Mutating a nanobody against a Bacteroidota RNA-binding protein

The starting design was a 112-residue nanobody with no well-defined pose on its target, an RNA-binding protein from Bacteroidota, possibly a single domain of it.

Target: MRRSNTQSLSEVLKQYIEENRMERKLKEVDIVQGWENLLGKTIARYTRNIYIRNRILYVEITSAVVKNELFLMREEICRRINENAGDEMITRIVFK

Starting nanobody: EVQLVESGGGLVQAGGSLRLSCVASGINFKYSILAWYRQPPGNERDWVATILSRYIDYADSVKGRFTVSRDNAKNTLYLQMNSLEPEDTATYYCWDHFHLIWGQGTLVTVSS

The predicted pose of the binder on its target:
Amino acid sequence: MRRSNTQSLSEVLKQYIEENRMERKLKEVDIVQGWENLLGKTIARYTRNIYIRNRILYVEITSAVVKNELFLMREEICRRINENAGDEMITRIVFK
Amino acid sequence: EVQLVESGGGLVQAGGSLRLSCVASGINFKYSILAWYRQPPGNERDWVATILSRYIDYADSVKGRFTVSRDNAKNTLYLQMNSLEPEDTATYYCWDHFHLIWGQGTLVTVSS
């Protein structure tokens, strides 16, 4: 029996898992980098740090007024982020 | 179906005032990030103001002369423009960040 351009079942599953991990990592980068495009320059101006950890989007906002306004909108923002990504990438947003 | 419709544009003399309206339908108006933009003839669209629920940010060029307000019961965003100058001549648009949609625009012409 000859293998040419063929992977074992174990190798196929391992490659599939790794590709899925990479795809999710790329989508996370897109979410972080796309924050300004989604919410606009006014919000981006007050955003000091933004990252995803354990499916939670953490956003550091330097204005207490803007932070409170975004907190009120957090469910809609979360929904729009996932819709734009085409996947349930985050489960909630934490403003700090 | 999401739609934004601007109105209230027209011809006004320098120093005059004008109020623009943007009626929104098909959106969660209270929890949207909305904005006013304007496009002077032959130029790119310029940011005028952004409104969150209660927070409003203005471009420096209009601060003190323009006031944004809204009526959540009517799903309407307003732009009150005072002390108009010829440089304010433009087509004015409202924008919804969450739905990525523009209105048709309303033309404001300020004569010298």

The structures, and every verdict on whether binding rose, fell or held, came from computation rather than measurement. Residues are numbered sequentially along each chain, not by an antibody scheme. Each variant carried one nanobody mutation and was compared with the parent, the best design up to that point.

1. L100Q, in CDR3, came out far ahead in the prediction and became the parent. With leucine there had been no reliable pose, whereas Q100 hydrogen-bonded to the backbone of target N37. An amide can pair with exposed main chain as leucine cannot, which may have helped settle the complex.

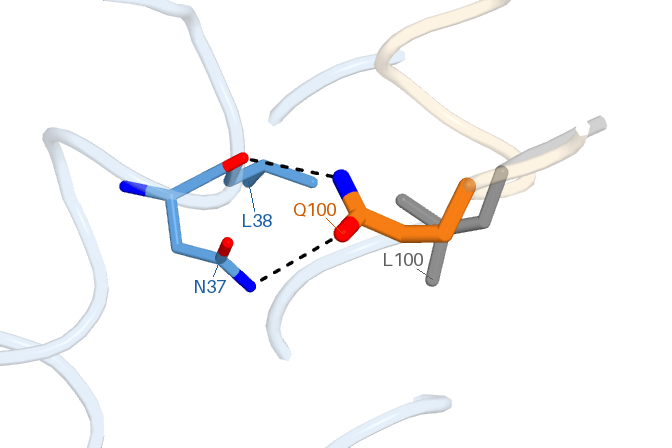
L100Q beside target N37 and L38, with the old side chain gray, the new one orange and target residues blue. Throughout, dashed lines are the polar contacts of just the one model drawn; the discussion ignores those that don't recur across predictions.

2. S32G, in CDR1, was expected to reduce affinity and was dropped. Serine and glycine both only grazed target M73, but binder Y55 lost a backbone hydrogen bond to target E69. The cost was probably indirect, perhaps through a change in loop shape.

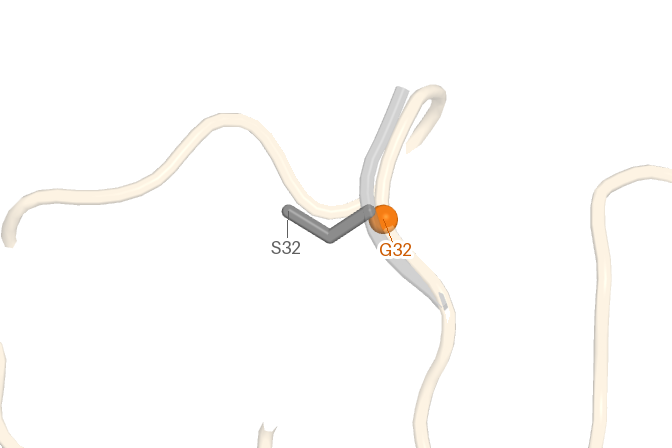
S32G, with no target residue near enough to draw.

3. H97Q, in CDR3, was expected to enhance affinity and was carried forward. Histidine had rested against target L39 alone. Glutamine lay along L38, L39 and G40 and hydrogen-bonded to the N37 backbone, so its flexible amide seemed better suited to this helix end.

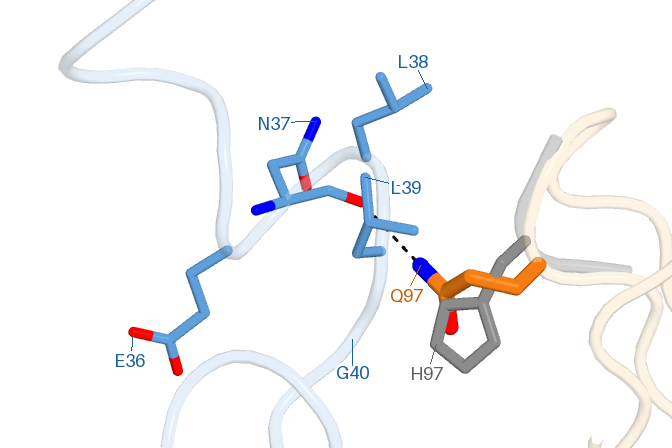
H97Q with target residues E36 through G40.

4. F98W, in CDR3, fell far behind in the prediction. Phenylalanine had packed against target L39, E76 and I77, with its backbone hydrogen-bonded to R80. Tryptophan reached L38, M73 and R80 but gave up that bond and the E76 contact, while binder Y31 and Y55 also lost packing. The larger ring probably disturbed how the nanobody sat.

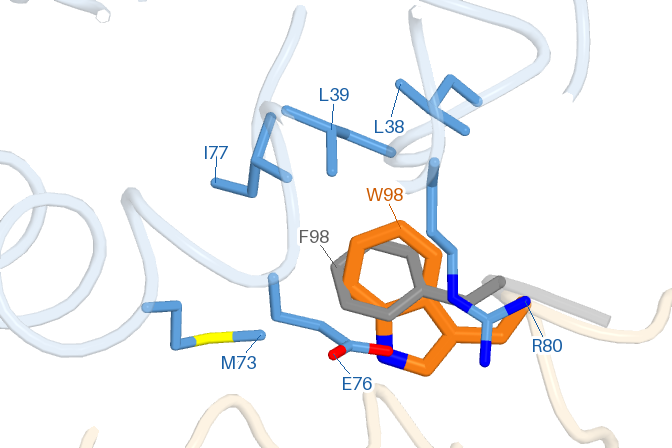
F98W among target L38, L39, M73, E76, I77 and R80.

5. With N28T, in CDR1, predicted affinity dropped. Asparagine had only brushed target E76, and threonine made no lasting contact. Binder Y31 came off target L72 and M73, and binder Q100 lost a hydrogen bond to target N37, suggesting that the asparagine helped hold CDR1 in place.

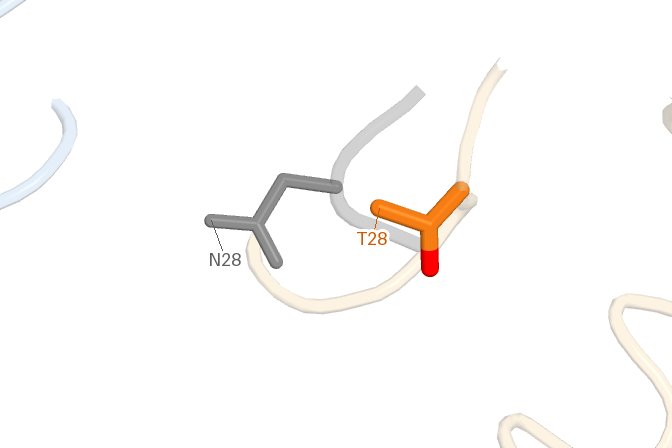
N28T, with the old binder laid onto the new pose and no target residue close enough to show.

6. D57E, in CDR2, came out ahead in the prediction and joined L100Q and H97Q in the parent. Both acids packed on target T42 and formed a salt bridge with R45, but glutamate exchanged a hydrogen bond to T42 for one to Y46. Nearby, binder W47 and T50 gained packing on target T42 and I43, respectively, though some other contacts were lost. The extra methylene plausibly gave the carboxylate a more comfortable reach.

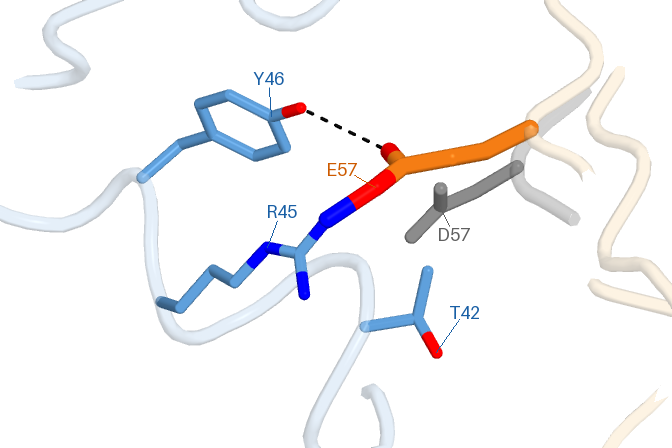
D57E with target T42, R45 and Y46.

7. Y31W, in CDR1, left predicted affinity about the same, so the parent stood. Tryptophan kept tyrosine's packing on target L72 and M73 and added E76. Elsewhere, binder H99 gained contact with target R80 while binder F98 lost target I77. This hydrophobic patch apparently accepted either ring.

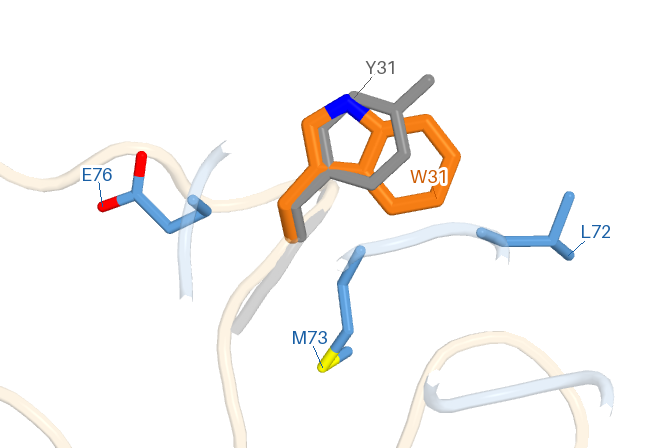
Y31W against target L72, M73 and E76.

8. L52Y, in CDR2, was expected to reduce affinity sharply. Leucine had nestled among target I43, E69 and M73, and tyrosine touched all three plus L70. However, binder T50 left target I43, and binder S53 bonded to target E69 through its side chain instead of its backbone. The ring was probably too bulky for the space.

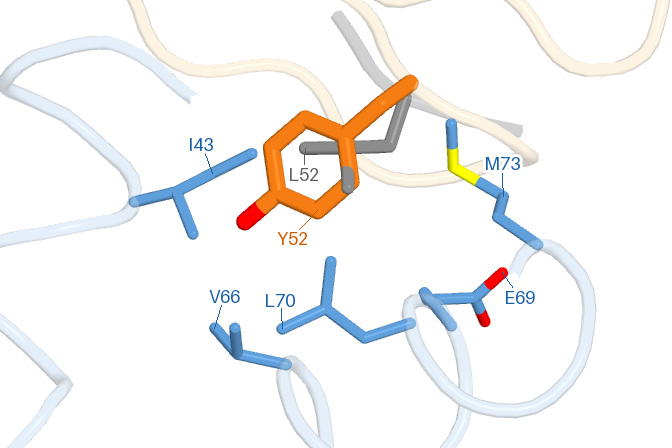
L52Y among target I43, V66, E69, L70 and M73.

9. L52G finished far behind the parent in the prediction. Glycine lost target I43 and scarcely reached E69 or M73, and binder Y31 lost its packing on target L72 and M73. With both a larger and a smaller residue faring badly, this spot seemed to need a hydrophobe of about leucine's size.

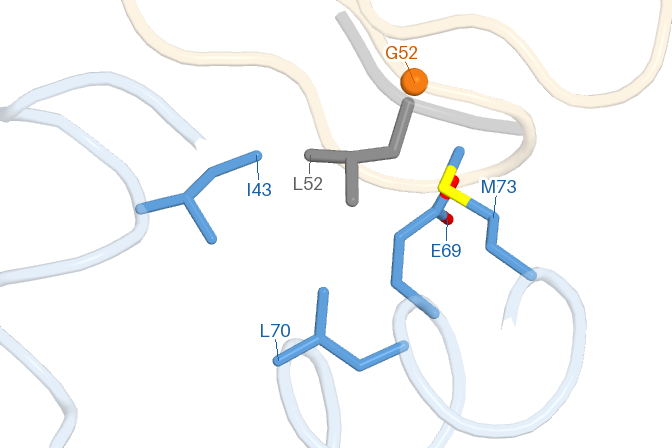
L52G with target I43, E69, L70 and M73.

10. Y55L, in CDR2, lowered the expected affinity. Tyrosine had spanned target I43, V65, V66 and E69 and hydrogen-bonded to Y46, whereas leucine retained only V66. Hydrophobicity alone apparently could not replace a broad ring with a polar tip.

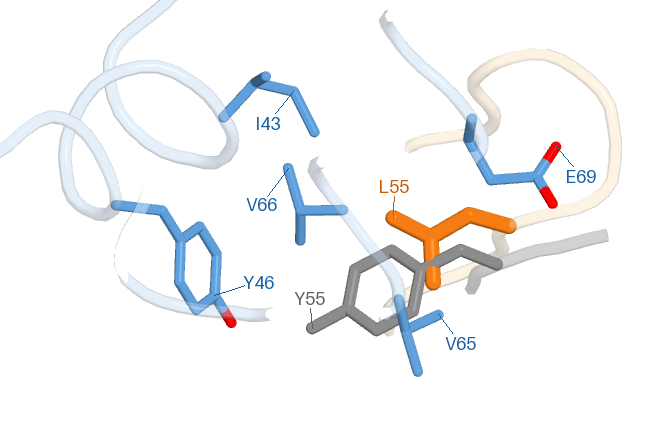
Y55L near target I43, Y46, V65, V66 and E69.

11. Q97N came out level in the prediction and was not kept. The shorter amide still bonded to the backbone of target N37 and packed on L39, adding a bond to the L38 backbone while losing G40. Binder F98 lost its backbone bond to target R80. Either amide seemed able to serve here.

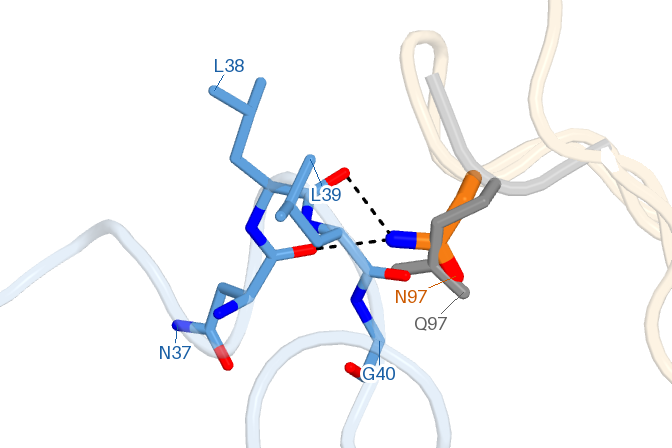
Q97N alongside target N37, L38, L39 and G40.

12. For Q97P, the prediction was a large loss of affinity. Proline preserved the packing on target L39 and G40 but had no donor for the N37 backbone, and binder N28, T50 and L52 also lost contacts. Histidine had lacked that bond too, so the amide probably mattered, and proline's rigid ring may also have distorted CDR3.

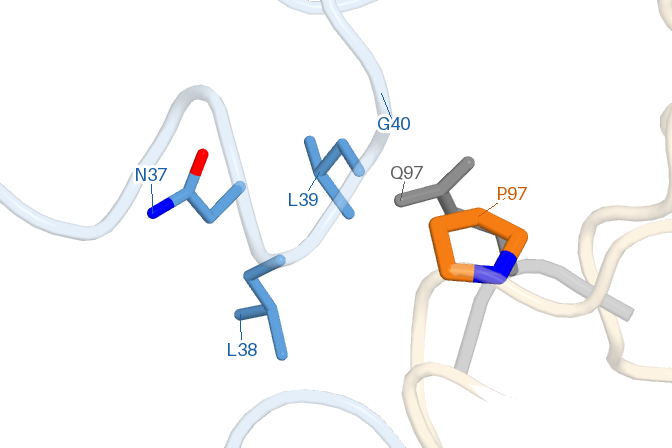
Q97P beside target N37, L38, L39 and G40.

13. S32I came out behind in the prediction. Isoleucine made no more contact with target M73 than serine had, while binder N28 lost the hydrogen bond to target E76 that it made in this parent, and binder Y31 left target L72. The branched side chain may have shifted the loop.

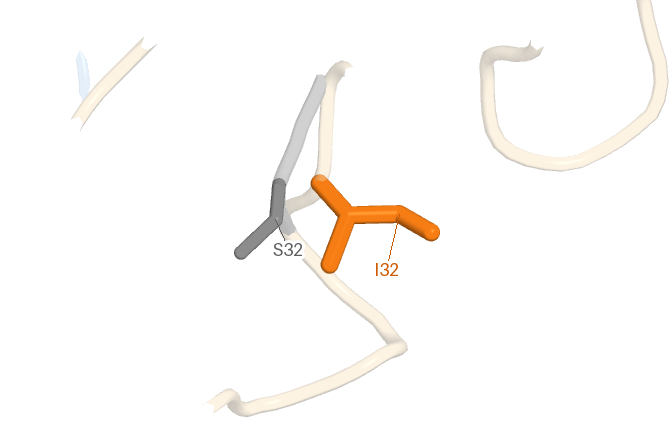
S32I, with no target residue within drawing range.

14. E57Y was expected to reduce affinity substantially. Tyrosine packed on target T42 and I43 but gave up the R45 salt bridge and the Y46 hydrogen bond, and binder Y55 lost its own bond to target Y46. Both acids had paired with R45, so the missing negative charge was a likely cause.

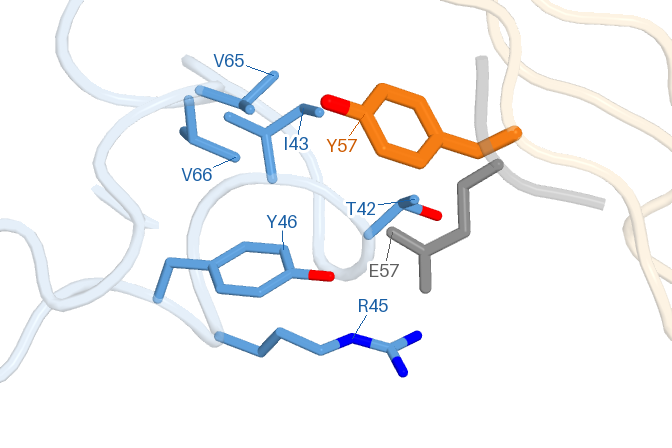
E57Y with target T42, I43, R45, Y46, V65 and V66.

15. S32Y trailed the parent in the prediction. Unlike serine, tyrosine packed on and hydrogen-bonded to target E76, but binder N28 lost its bond to that same residue, and binder W47 and T50 lost packing. Serine had now outperformed glycine, isoleucine and tyrosine, which pointed to a role in shaping CDR1 that its own slight contact did not explain.

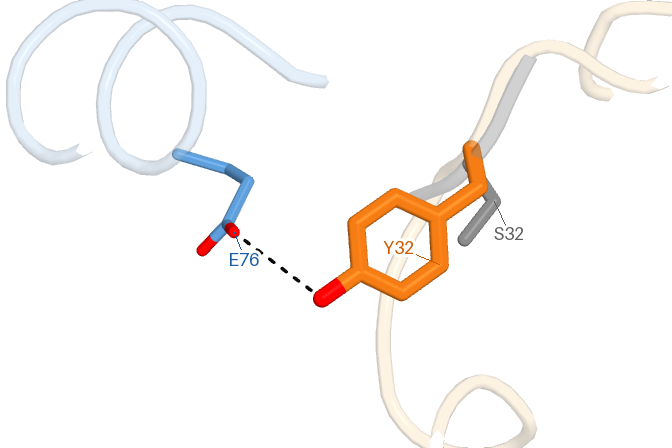
S32Y next to target E76.

16. H99Q, in CDR3, made no appreciable difference to predicted affinity and was set aside. Both side chains merely skimmed target R80, as befits a peripheral position. Binder F98 and Q100 each lost a hydrogen bond, to target R80 and N37 respectively, without evident cost.

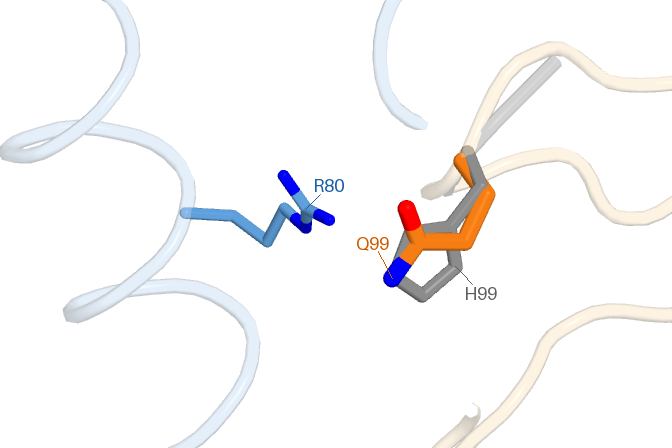
H99Q near target R80.

17. N28D was expected to weaken binding, and the parent was retained. Asparagine had packed on and hydrogen-bonded to target E76, whereas aspartate held no stable contact. It lacks the amide donor and was probably repelled by the glutamate. Since neutral threonine had also lost ground, charge was unlikely to be the only requirement here.

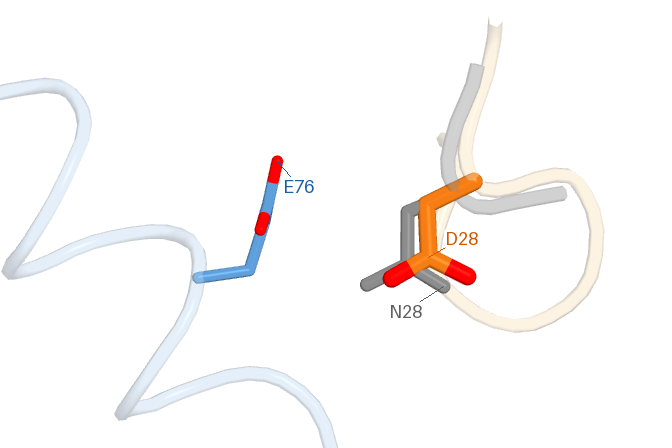
N28D with target E76.

The best design overall combined L100Q, H97Q and D57E. It came out far ahead of the start in the prediction, with a confidently modelled interface on a largely helical surface.

Final nanobody: EVQLVESGGGLVQAGGSLRLSCVASGINFKYSILAWYRQPPGNERDWVATILSRYIEYADSVKGRFTVSRDNAKNTLYLQMNSLEPEDTATYYCWDQFHQIWGQGTLVTVSS

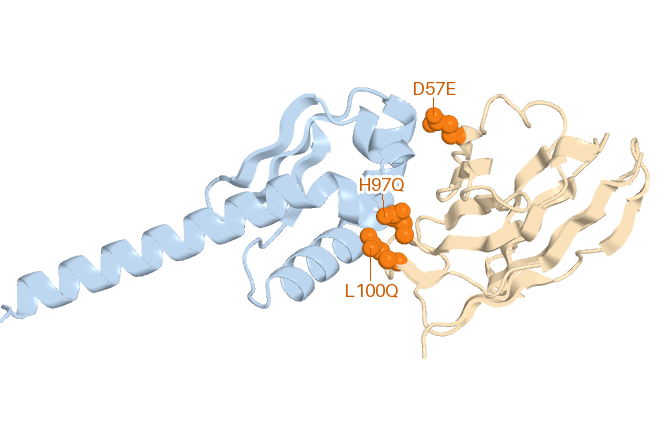
The final complex, with the target pale blue, the nanobody pale orange and the side chains changed from the start as orange spheres.

For this target, the predictions favor a fitted hydrophobic center with polar partners around it. The center rests on binder L52, a medium aliphatic residue against target I43 and M73; F98, a single ring against target L38, L39 and I77; Y55, spanning target I43, V65 and V66 and bonding to Y46; and tyrosine or tryptophan at binder 31, over target L72 and M73. Binder I33, W47 and T50 add packing, and the backbone of binder S53 and R54 bonds to target E69, though these positions were not varied.

At the rim, the predictions favor amides at binder 97 and 100 for the backbone of target N37, an acid at binder 57 for target R45, preferably glutamate, and asparagine at binder 28 facing target E76. Serine is preferred at binder 32, while 99 accepts histidine or glutamine. They disfavor larger rings at binder 52 or 98, glycine at 52, leucine at 55, proline at 97, trading the acid at 57 for an aromatic, and threonine or aspartate at 28.